An antibody that approaches this site must pair with oily and polar groups at once. The target, a DUF1414 domain-containing protein from Pseudoalteromonadaceae, presents a mostly helical surface on which hydrophobic side chains and small alanines lie among serines, amides and acids.

Target sequence: MPIISKYSNQEVEQIIAELLATLKKNNASAELSLMCLGNAASIIIKDNFPKQTREQIAESFSAALKDAAK

Starting antibody Fv: VH: QVQLQQSGPGLVKPSQTLSLTCGISGDSVNSRRSVWNWLRQSPSRGLEWLGRTYTFLYWENDYAVSMKSRITINPDTSRNQFSLQLNSVTPEDTAVYYCARDASSSAFKPRIYLSVWGRGTLVTVSS VL: QSVLTQPPSASGTPGQRVTISCSGSSSNFGRAEVNWYQQVPGKPPKLLIYYNNKRASGVSDRFSGSKSGTSASLAISGLQSEDEADYYCEAWDFNIEAVVFGGGTKLTVL

Co-folded model of the target and the binder:
Amino acid sequence: MPIISKYSNQEVEQIIAELLATLKKNNASAELSLMCLGNAASIIIKDNFPKQTREQIAESFSAALKDAAK
Amino acid sequence: QVQLQQSGPGLVKPSQTLSLTCGISGDSVNSRRSVWNWLRQSPSRGLEWLGRTYTFLYWENDYAVSMKSRITINPDTSRNQFSLQLNSVTPEDTAVYYCARDASSSAFKPRIYLSVWGRGTLVTVSS
Amino acid sequence: QSVLTQPPSASGTPGQRVTISCSGSSSNFGRAEVNWYQQVPGKPPKLLIYYNNKRASGVSDRFSGSKSGTSASLAISGLQSEDEADYYCEAWDFNIEAVVFGGGTKLTVL
Repeated sequence: MPIISKYSNQEVEQIIAELLATLKKNNASAELSLMCLGNAASIIIKDNFPKQTREQIAESFSAALKDAAK
Repeated sequence: QVQLQQSGPGLVKPSQTLSLTCGISGDSVNSRRSVWNWLRQSPSRGLEWLGRTYTFLYWENDYAVSMKSRITINPDTSRNQFSLQLNSVTPEDTAVYYCARDASSSAFKPRIYLSVWGRGTLVTVSS
Repeated sequence: QSVLTQPPSASGTPGQRVTISCSGSSSNFGRAEVNWYQQVPGKPPKLLIYYNNKRASGVSDRFSGSKSGTSASLAISGLQSEDEADYYCEAWDFNIEAVVFGGGTKLTVL
């Protein structure tokens, strides 16, 4: 199921707010926050994609992040 | 800014394949901020969404369940366009066909509205 | 019929306020945002309202949208002859797994 078909904008925004609230609750600096989110993303990629596709998935995610952070 | 240019035949015989293309200017078909849709409109059925293609981590398609057995939507990055193929057409497939883009300010933000539309192509299915 | 239900017509006189209703269900309006489109005859639909109540770029503040439960409404204040058009509501439906539209409302300005 493609991601934009599975969740509403409101549901996605709520999940994002909960993630950021967890980091704030733990007083995470920007550096710690990105370390945690990066590690979580790598775990998700390893658990959900075959080894031979992980580099392409990671490249696509990184390109999306670079674009979003402009 | 972003513009969509539709092309394809306006007359198709029953049982044949309807093929349309949508050229894109001002954006890239492989943009992670954009979702590329096909729709149609007829007096009897109104506006109908047929399906969409996009890439986030990889290329994905969503097709309307009623169309899944007959429809294909493909991106073409080399020509910066995307296409619609609808197999085994009948006169009930006669409609004005639209391509449309929904977009957001970020690859990570949801997209749920069709902000840019092509001009439409009347396709008549008739012997 | 259409998954989303709209009245087939609405009317008003210049300067009045008109509302156009759209009725959905838990599988669409209960979870998804509502968008509204205006269509002038001979032209493609044009985005008017997105995310329930946000106006698209260049859309007059005479247009407003709302959603409550499984019902949505488009309001047009200060009605003008240029507002004469067809109006469609739209949302994603999580059961059908498709974008769904209303049947459209033809607005006549008297």

All structures and effects described here are computed by a prediction model and may not match real binding. Binder residues are marked HC (heavy chain) or LC (light chain), unmarked residues belong to the target, and numbering is sequential along each chain. Each step mutates the template, the best design so far.

## Step 1: HC L57A and HC F108S

HC L57, in CDR-H2, packs against I57 and F61 and hydrogen-bonds to S60 through its backbone. HC F108, in CDR-H3, covers F61, A64, L65 and A68. Under HC L57A and HC F108S, predicted binding is worse, and the template stays.

The pose shifts, leaving HC A57 against Q56 and I57 while HC S108 only grazes the helix around E13. Shrinking both side chains probably costs hydrophobic packing, though their shares cannot be separated.

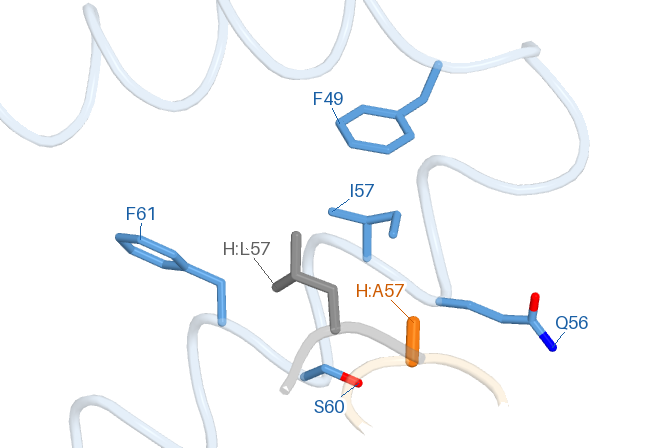
HC L57A near target I57, S60 and F61, with the old side chain gray, the new one orange and target residues blue. Dashes in these pictures mark polar contacts in a single prediction; the text follows the consensus of the predictions, so the two can differ.

## Step 2: LC R31H

LC R31, in CDR-L1, forms a salt bridge with E11 and a backbone hydrogen bond to S8. Introduced into this binder, LC R31H is a predicted setback for binding and is dropped.

Histidine keeps the S8 bond but offers E11 only a hydrogen bond, and neighboring bonds to Q10 and E13 disappear. Shorter and mostly uncharged, it is probably a poorer partner for the carboxylate.

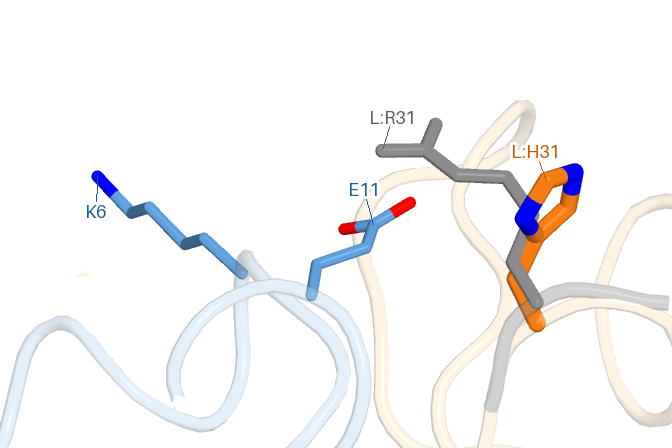
LC R31H with target K6 and E11.

## Step 3: HC R32E and HC Y54I

HC R32, in CDR-H1, rests on A64. HC Y54, in CDR-H2, touches I4 and hydrogen-bonds to the I3 backbone. The variant with HC R32E and HC Y54I is expected to bind about as tightly as the template, which stays.

HC E32 hydrogen-bonds to S60 and HC I54 packs against P2 and I4, while light-chain bonds to S8, N9 and Q10 are lost. Gains and losses may cancel.

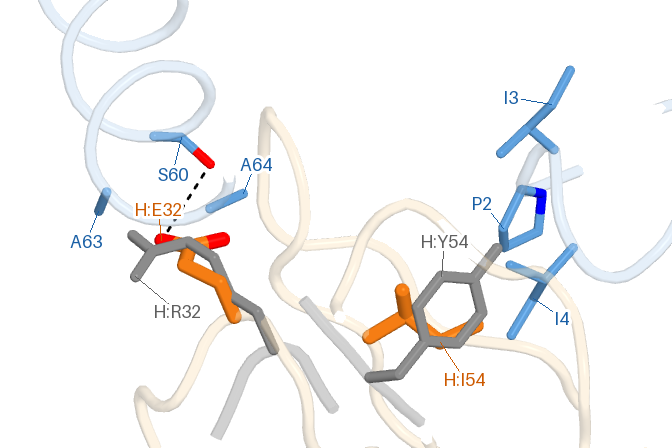
HC Y54I and HC R32E with target P2, I4, S60 and A64.

## Step 4: HC R32Q and HC F108L

HC R32 again starts on A64, and HC F108 on F61, A64, L65 and A68. Following HC R32Q and HC F108L, computed affinity turns out higher, and both mutations enter the template.

HC Q32 keeps the A64 contact and adds hydrogen bonds to the backbone of S60 and A64. HC L108 gives up F61 but holds the rest, while HC S106 reaches A68 and the HC A107 backbone bonds to D67. The amide and a snugger CDR-H3 may both contribute.

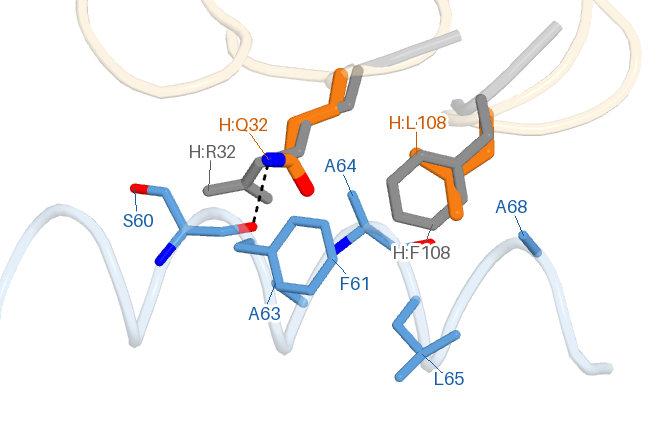
HC F108L and HC R32Q with target S60, F61, A64, L65 and A68.

## Step 5: HC R33S and HC L108Y

HC R33, in CDR-H1, forms a salt bridge with D67, and HC L108 lies on A64, L65 and A68. For the variant with HC R33S and HC L108Y, predicted affinity declines, so neither is kept.

HC Y108 retains the packing and also reaches F61, bonding to its backbone. However, HC S33 hardly meets D67, and HC A107 loses it too. The weakened hold on D67 is a plausible cause, but the tyrosine could share responsibility.

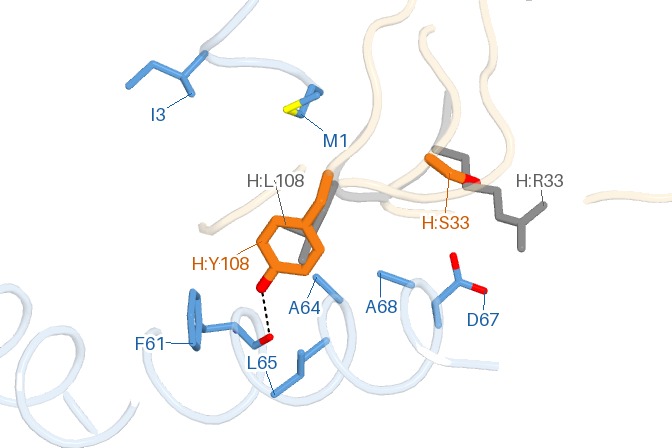
HC L108Y and HC R33S with target F61, A64, L65, D67 and A68.

## Step 6: HC Y54N

In the current template, HC Y54 lies against M1 and P2. Under HC Y54N, predicted binding is far worse, and the mutation is discarded.

The model cannot place this variant reliably, so its contacts are unknown. A short polar amide is probably a poor match for the target's nonpolar N-terminal residues.

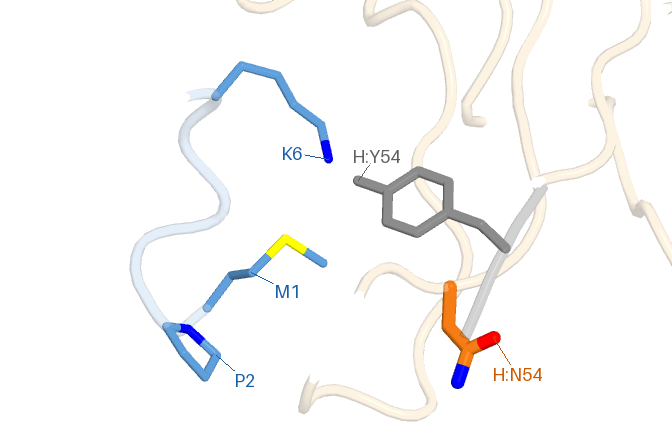
HC Y54N with target M1, P2 and K6.

## Step 7: HC Y54M

The same tyrosine, on M1 and P2, now becomes methionine. Introduced into this binder, HC Y54M is a predicted improvement for binding and joins the template.

HC M54 packs against P2 and I4. Around it, HC E60 bonds to the M1 backbone, HC D62 meets P2, and LC F94 meets S5. A flexible, unbranched hydrophobic side chain seems to let the N-terminus settle against the antibody.

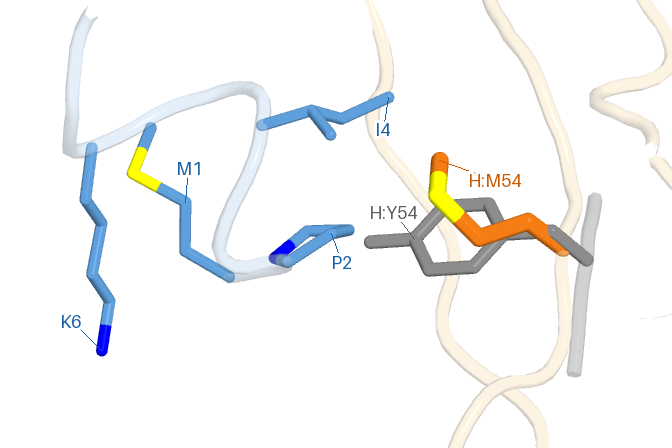
HC Y54M with target M1, P2 and I4.

## Step 8: HC Q32R

HC Q32 touches A64 and bonds to the backbone of S60 and A64. The HC Q32R variant is expected to bind less tightly than the template, so glutamine stays.

Arginine still touches A64 but makes neither hydrogen bond. This reversal isolates part of step 4: glutamine helps in its own right, probably through those backbone bonds.

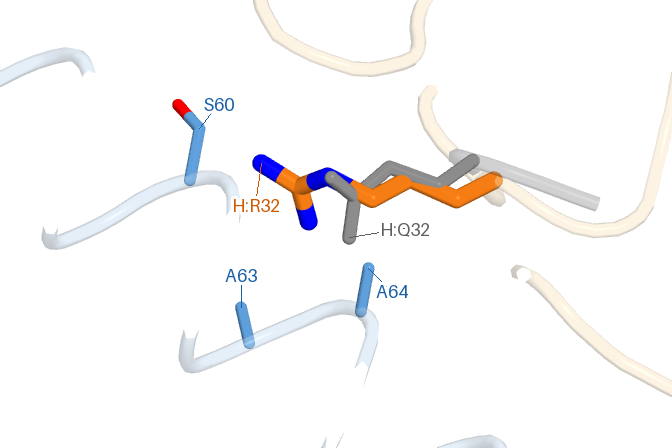
HC Q32R with target S60, A63 and A64.

## Step 9: HC Y58E

HC Y58, in CDR-H2, packs against F49 and I57. Following HC Y58E, computed affinity turns out lower, and the template is unchanged.

Glutamate scarcely reaches either residue, and a new contact between HC L57 and F49 does not make up the difference. This hydrophobic pair likely prefers a broad ring to a carboxylate that is costly to strip of water.

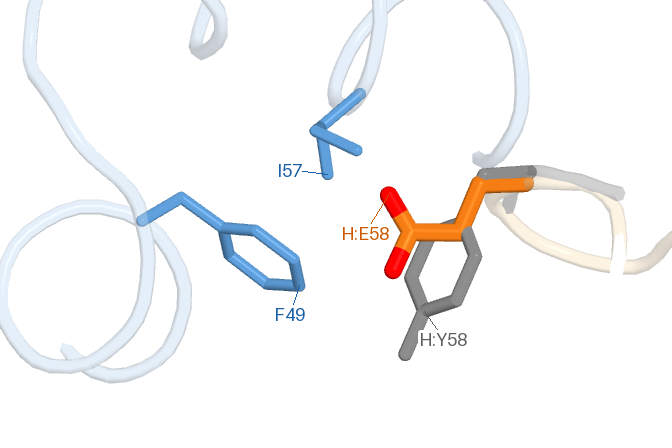
HC Y58E with target F49 and I57.

## Step 10: HC M54W

HC M54 sits on P2 and I4. For the HC M54W variant, predicted affinity declines, and methionine is retained.

Tryptophan touches the same residues, but HC E60 and LC E97 lose contacts with M1, and HC D62 loses P2. Hydrophobicity alone appears insufficient: the large, rigid ring may disturb the fit of the N-terminus.

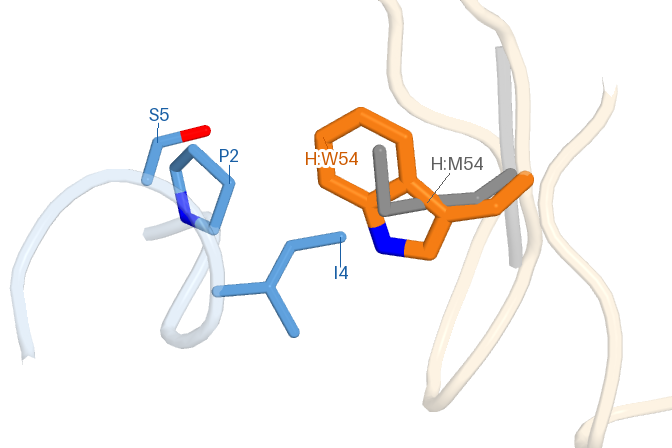
HC M54W with target P2, I4 and S5.

## Step 11: HC L57Q

HC L57 packs against I57 and F61, with its backbone bonded to S60. Under HC L57Q, predicted binding is far worse, so leucine stays.

No dependable pose emerges. Glutamine is close to leucine in size, which suggests that polarity is the problem against this oily patch.

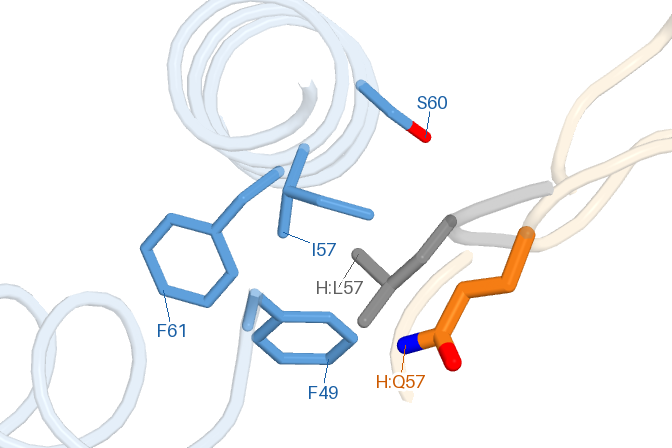
HC L57Q with target F49, I57, S60 and F61.

## Step 12: HC L108K

HC L108 covers A64, L65 and A68. Introduced into this binder, HC L108K is a large predicted setback for binding and is rejected.

The pose moves, the lysine merely brushes E13 and I16, and CDR-H2 loses its packing on I4. The original patch offers no side chain to balance a positive charge, which probably explains the displacement.

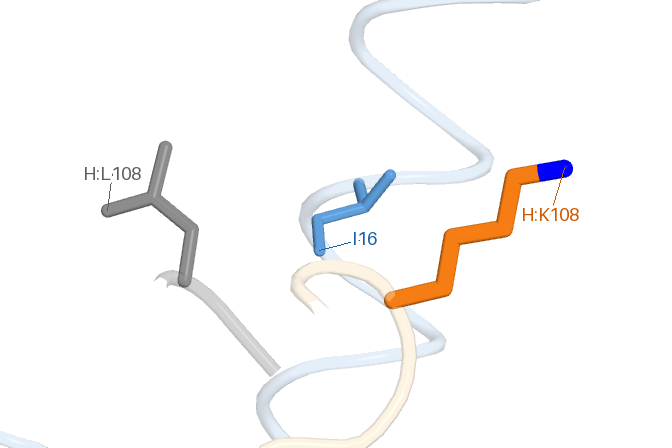
HC L108K with target I16, the old binder laid onto the new pose.

## Step 13: HC Y58Q and LC F94Y

HC Y58 lies on F49 and I57, while LC F94, in CDR-L3, runs along S5, K6, Y7 and S8. The variant with HC Y58Q and LC F94Y is expected to bind less tightly than the template, and neither mutation is kept.

LC Y94 loses S5 but gains hydrogen bonds to the backbone of Y7 and S8. HC Q58 has little contact with F49 or I57. That echoes step 9 and makes the lost ring the likelier cause, although the effect of LC F94Y alone is unknown.

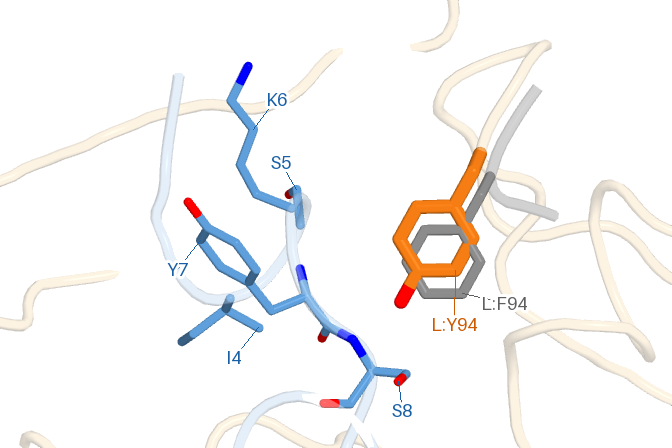
LC F94Y with target S5, K6, Y7 and S8.

## Step 14: HC Q32E

HC Q32 rests on A64 and bonds to the backbone of S60 and A64. Following HC Q32E, computed affinity turns out lower, and the template stands.

Glutamate keeps the A64 bond but only packs against S60, and HC R33 loses its packing on D67. Though nearly identical in shape, the carboxylate cannot donate hydrogen bonds as the amide does, which may account for the loss.

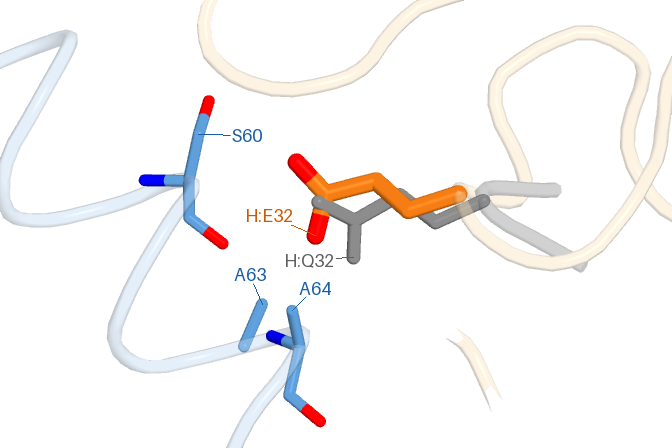
HC Q32E with target S60, A63 and A64.

## Step 15: HC P110H

HC P110, in CDR-H3, packs against N9. For the HC P110H variant, predicted affinity declines sharply, and proline is retained.

The model finds no convincing placement, so contacts cannot explain the result. Proline may hold the loop in shape, or histidine may be too large here.

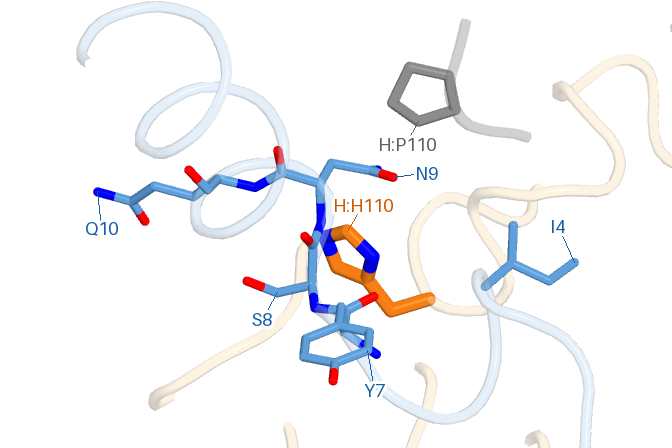
HC P110H with target Y7, S8, N9 and Q10, the variant laid onto the earlier design's pose.

## What the target asks of a binder

The best design is the template from step 7, carrying HC R32Q, HC Y54M and HC F108L. It is predicted to bind far better than the starting antibody, with moderate confidence in the modelled interface.

Final design: VH: QVQLQQSGPGLVKPSQTLSLTCGISGDSVNSQRSVWNWLRQSPSRGLEWLGRTMTFLYWENDYAVSMKSRITINPDTSRNQFSLQLNSVTPEDTAVYYCARDASSSALKPRIYLSVWGRGTLVTVSS VL: QSVLTQPPSASGTPGQRVTISCSGSSSNFGRAEVNWYQQVPGKPPKLLIYYNNKRASGVSDRFSGSKSGTSASLAISGLQSEDEADYYCEAWDFNIEAVVFGGGTKLTVL

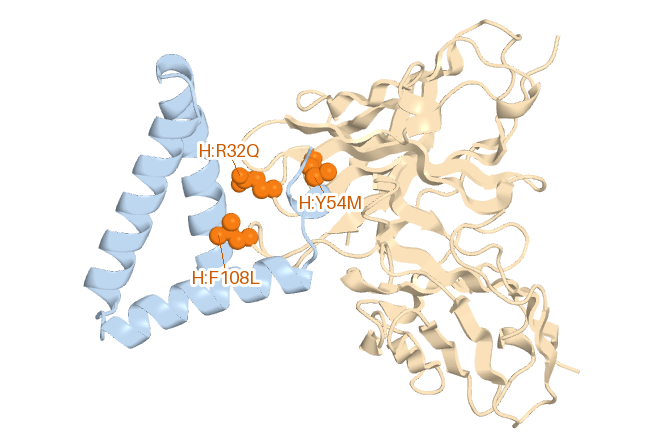
The whole final complex, with the target pale blue, the binder pale orange and side chains that differ from the start as orange spheres.

The predictions favor hydrophobic cover for the target's nonpolar patches: leucine at HC 57 against I57 and F61, an aromatic ring at HC 58 against F49 and I57, and a nonpolar side chain such as leucine at HC 108 against A64, L65 and A68. At HC 54 they favor flexible methionine against P2 and I4, and at HC 110 the original proline beside N9.

Among polar contacts, they favor a neutral amide at HC 32 for the backbone of S60 and A64, and arginine at LC 31 for E11. Arginine at HC 33 also looks worth keeping for D67, though it was never changed alone. The changes to avoid, on these predictions, are polar or charged replacements at HC 57, 58 and 108, a short amide or bulky tryptophan at HC 54, either charge at HC 32, and histidine at HC 110 or LC 31.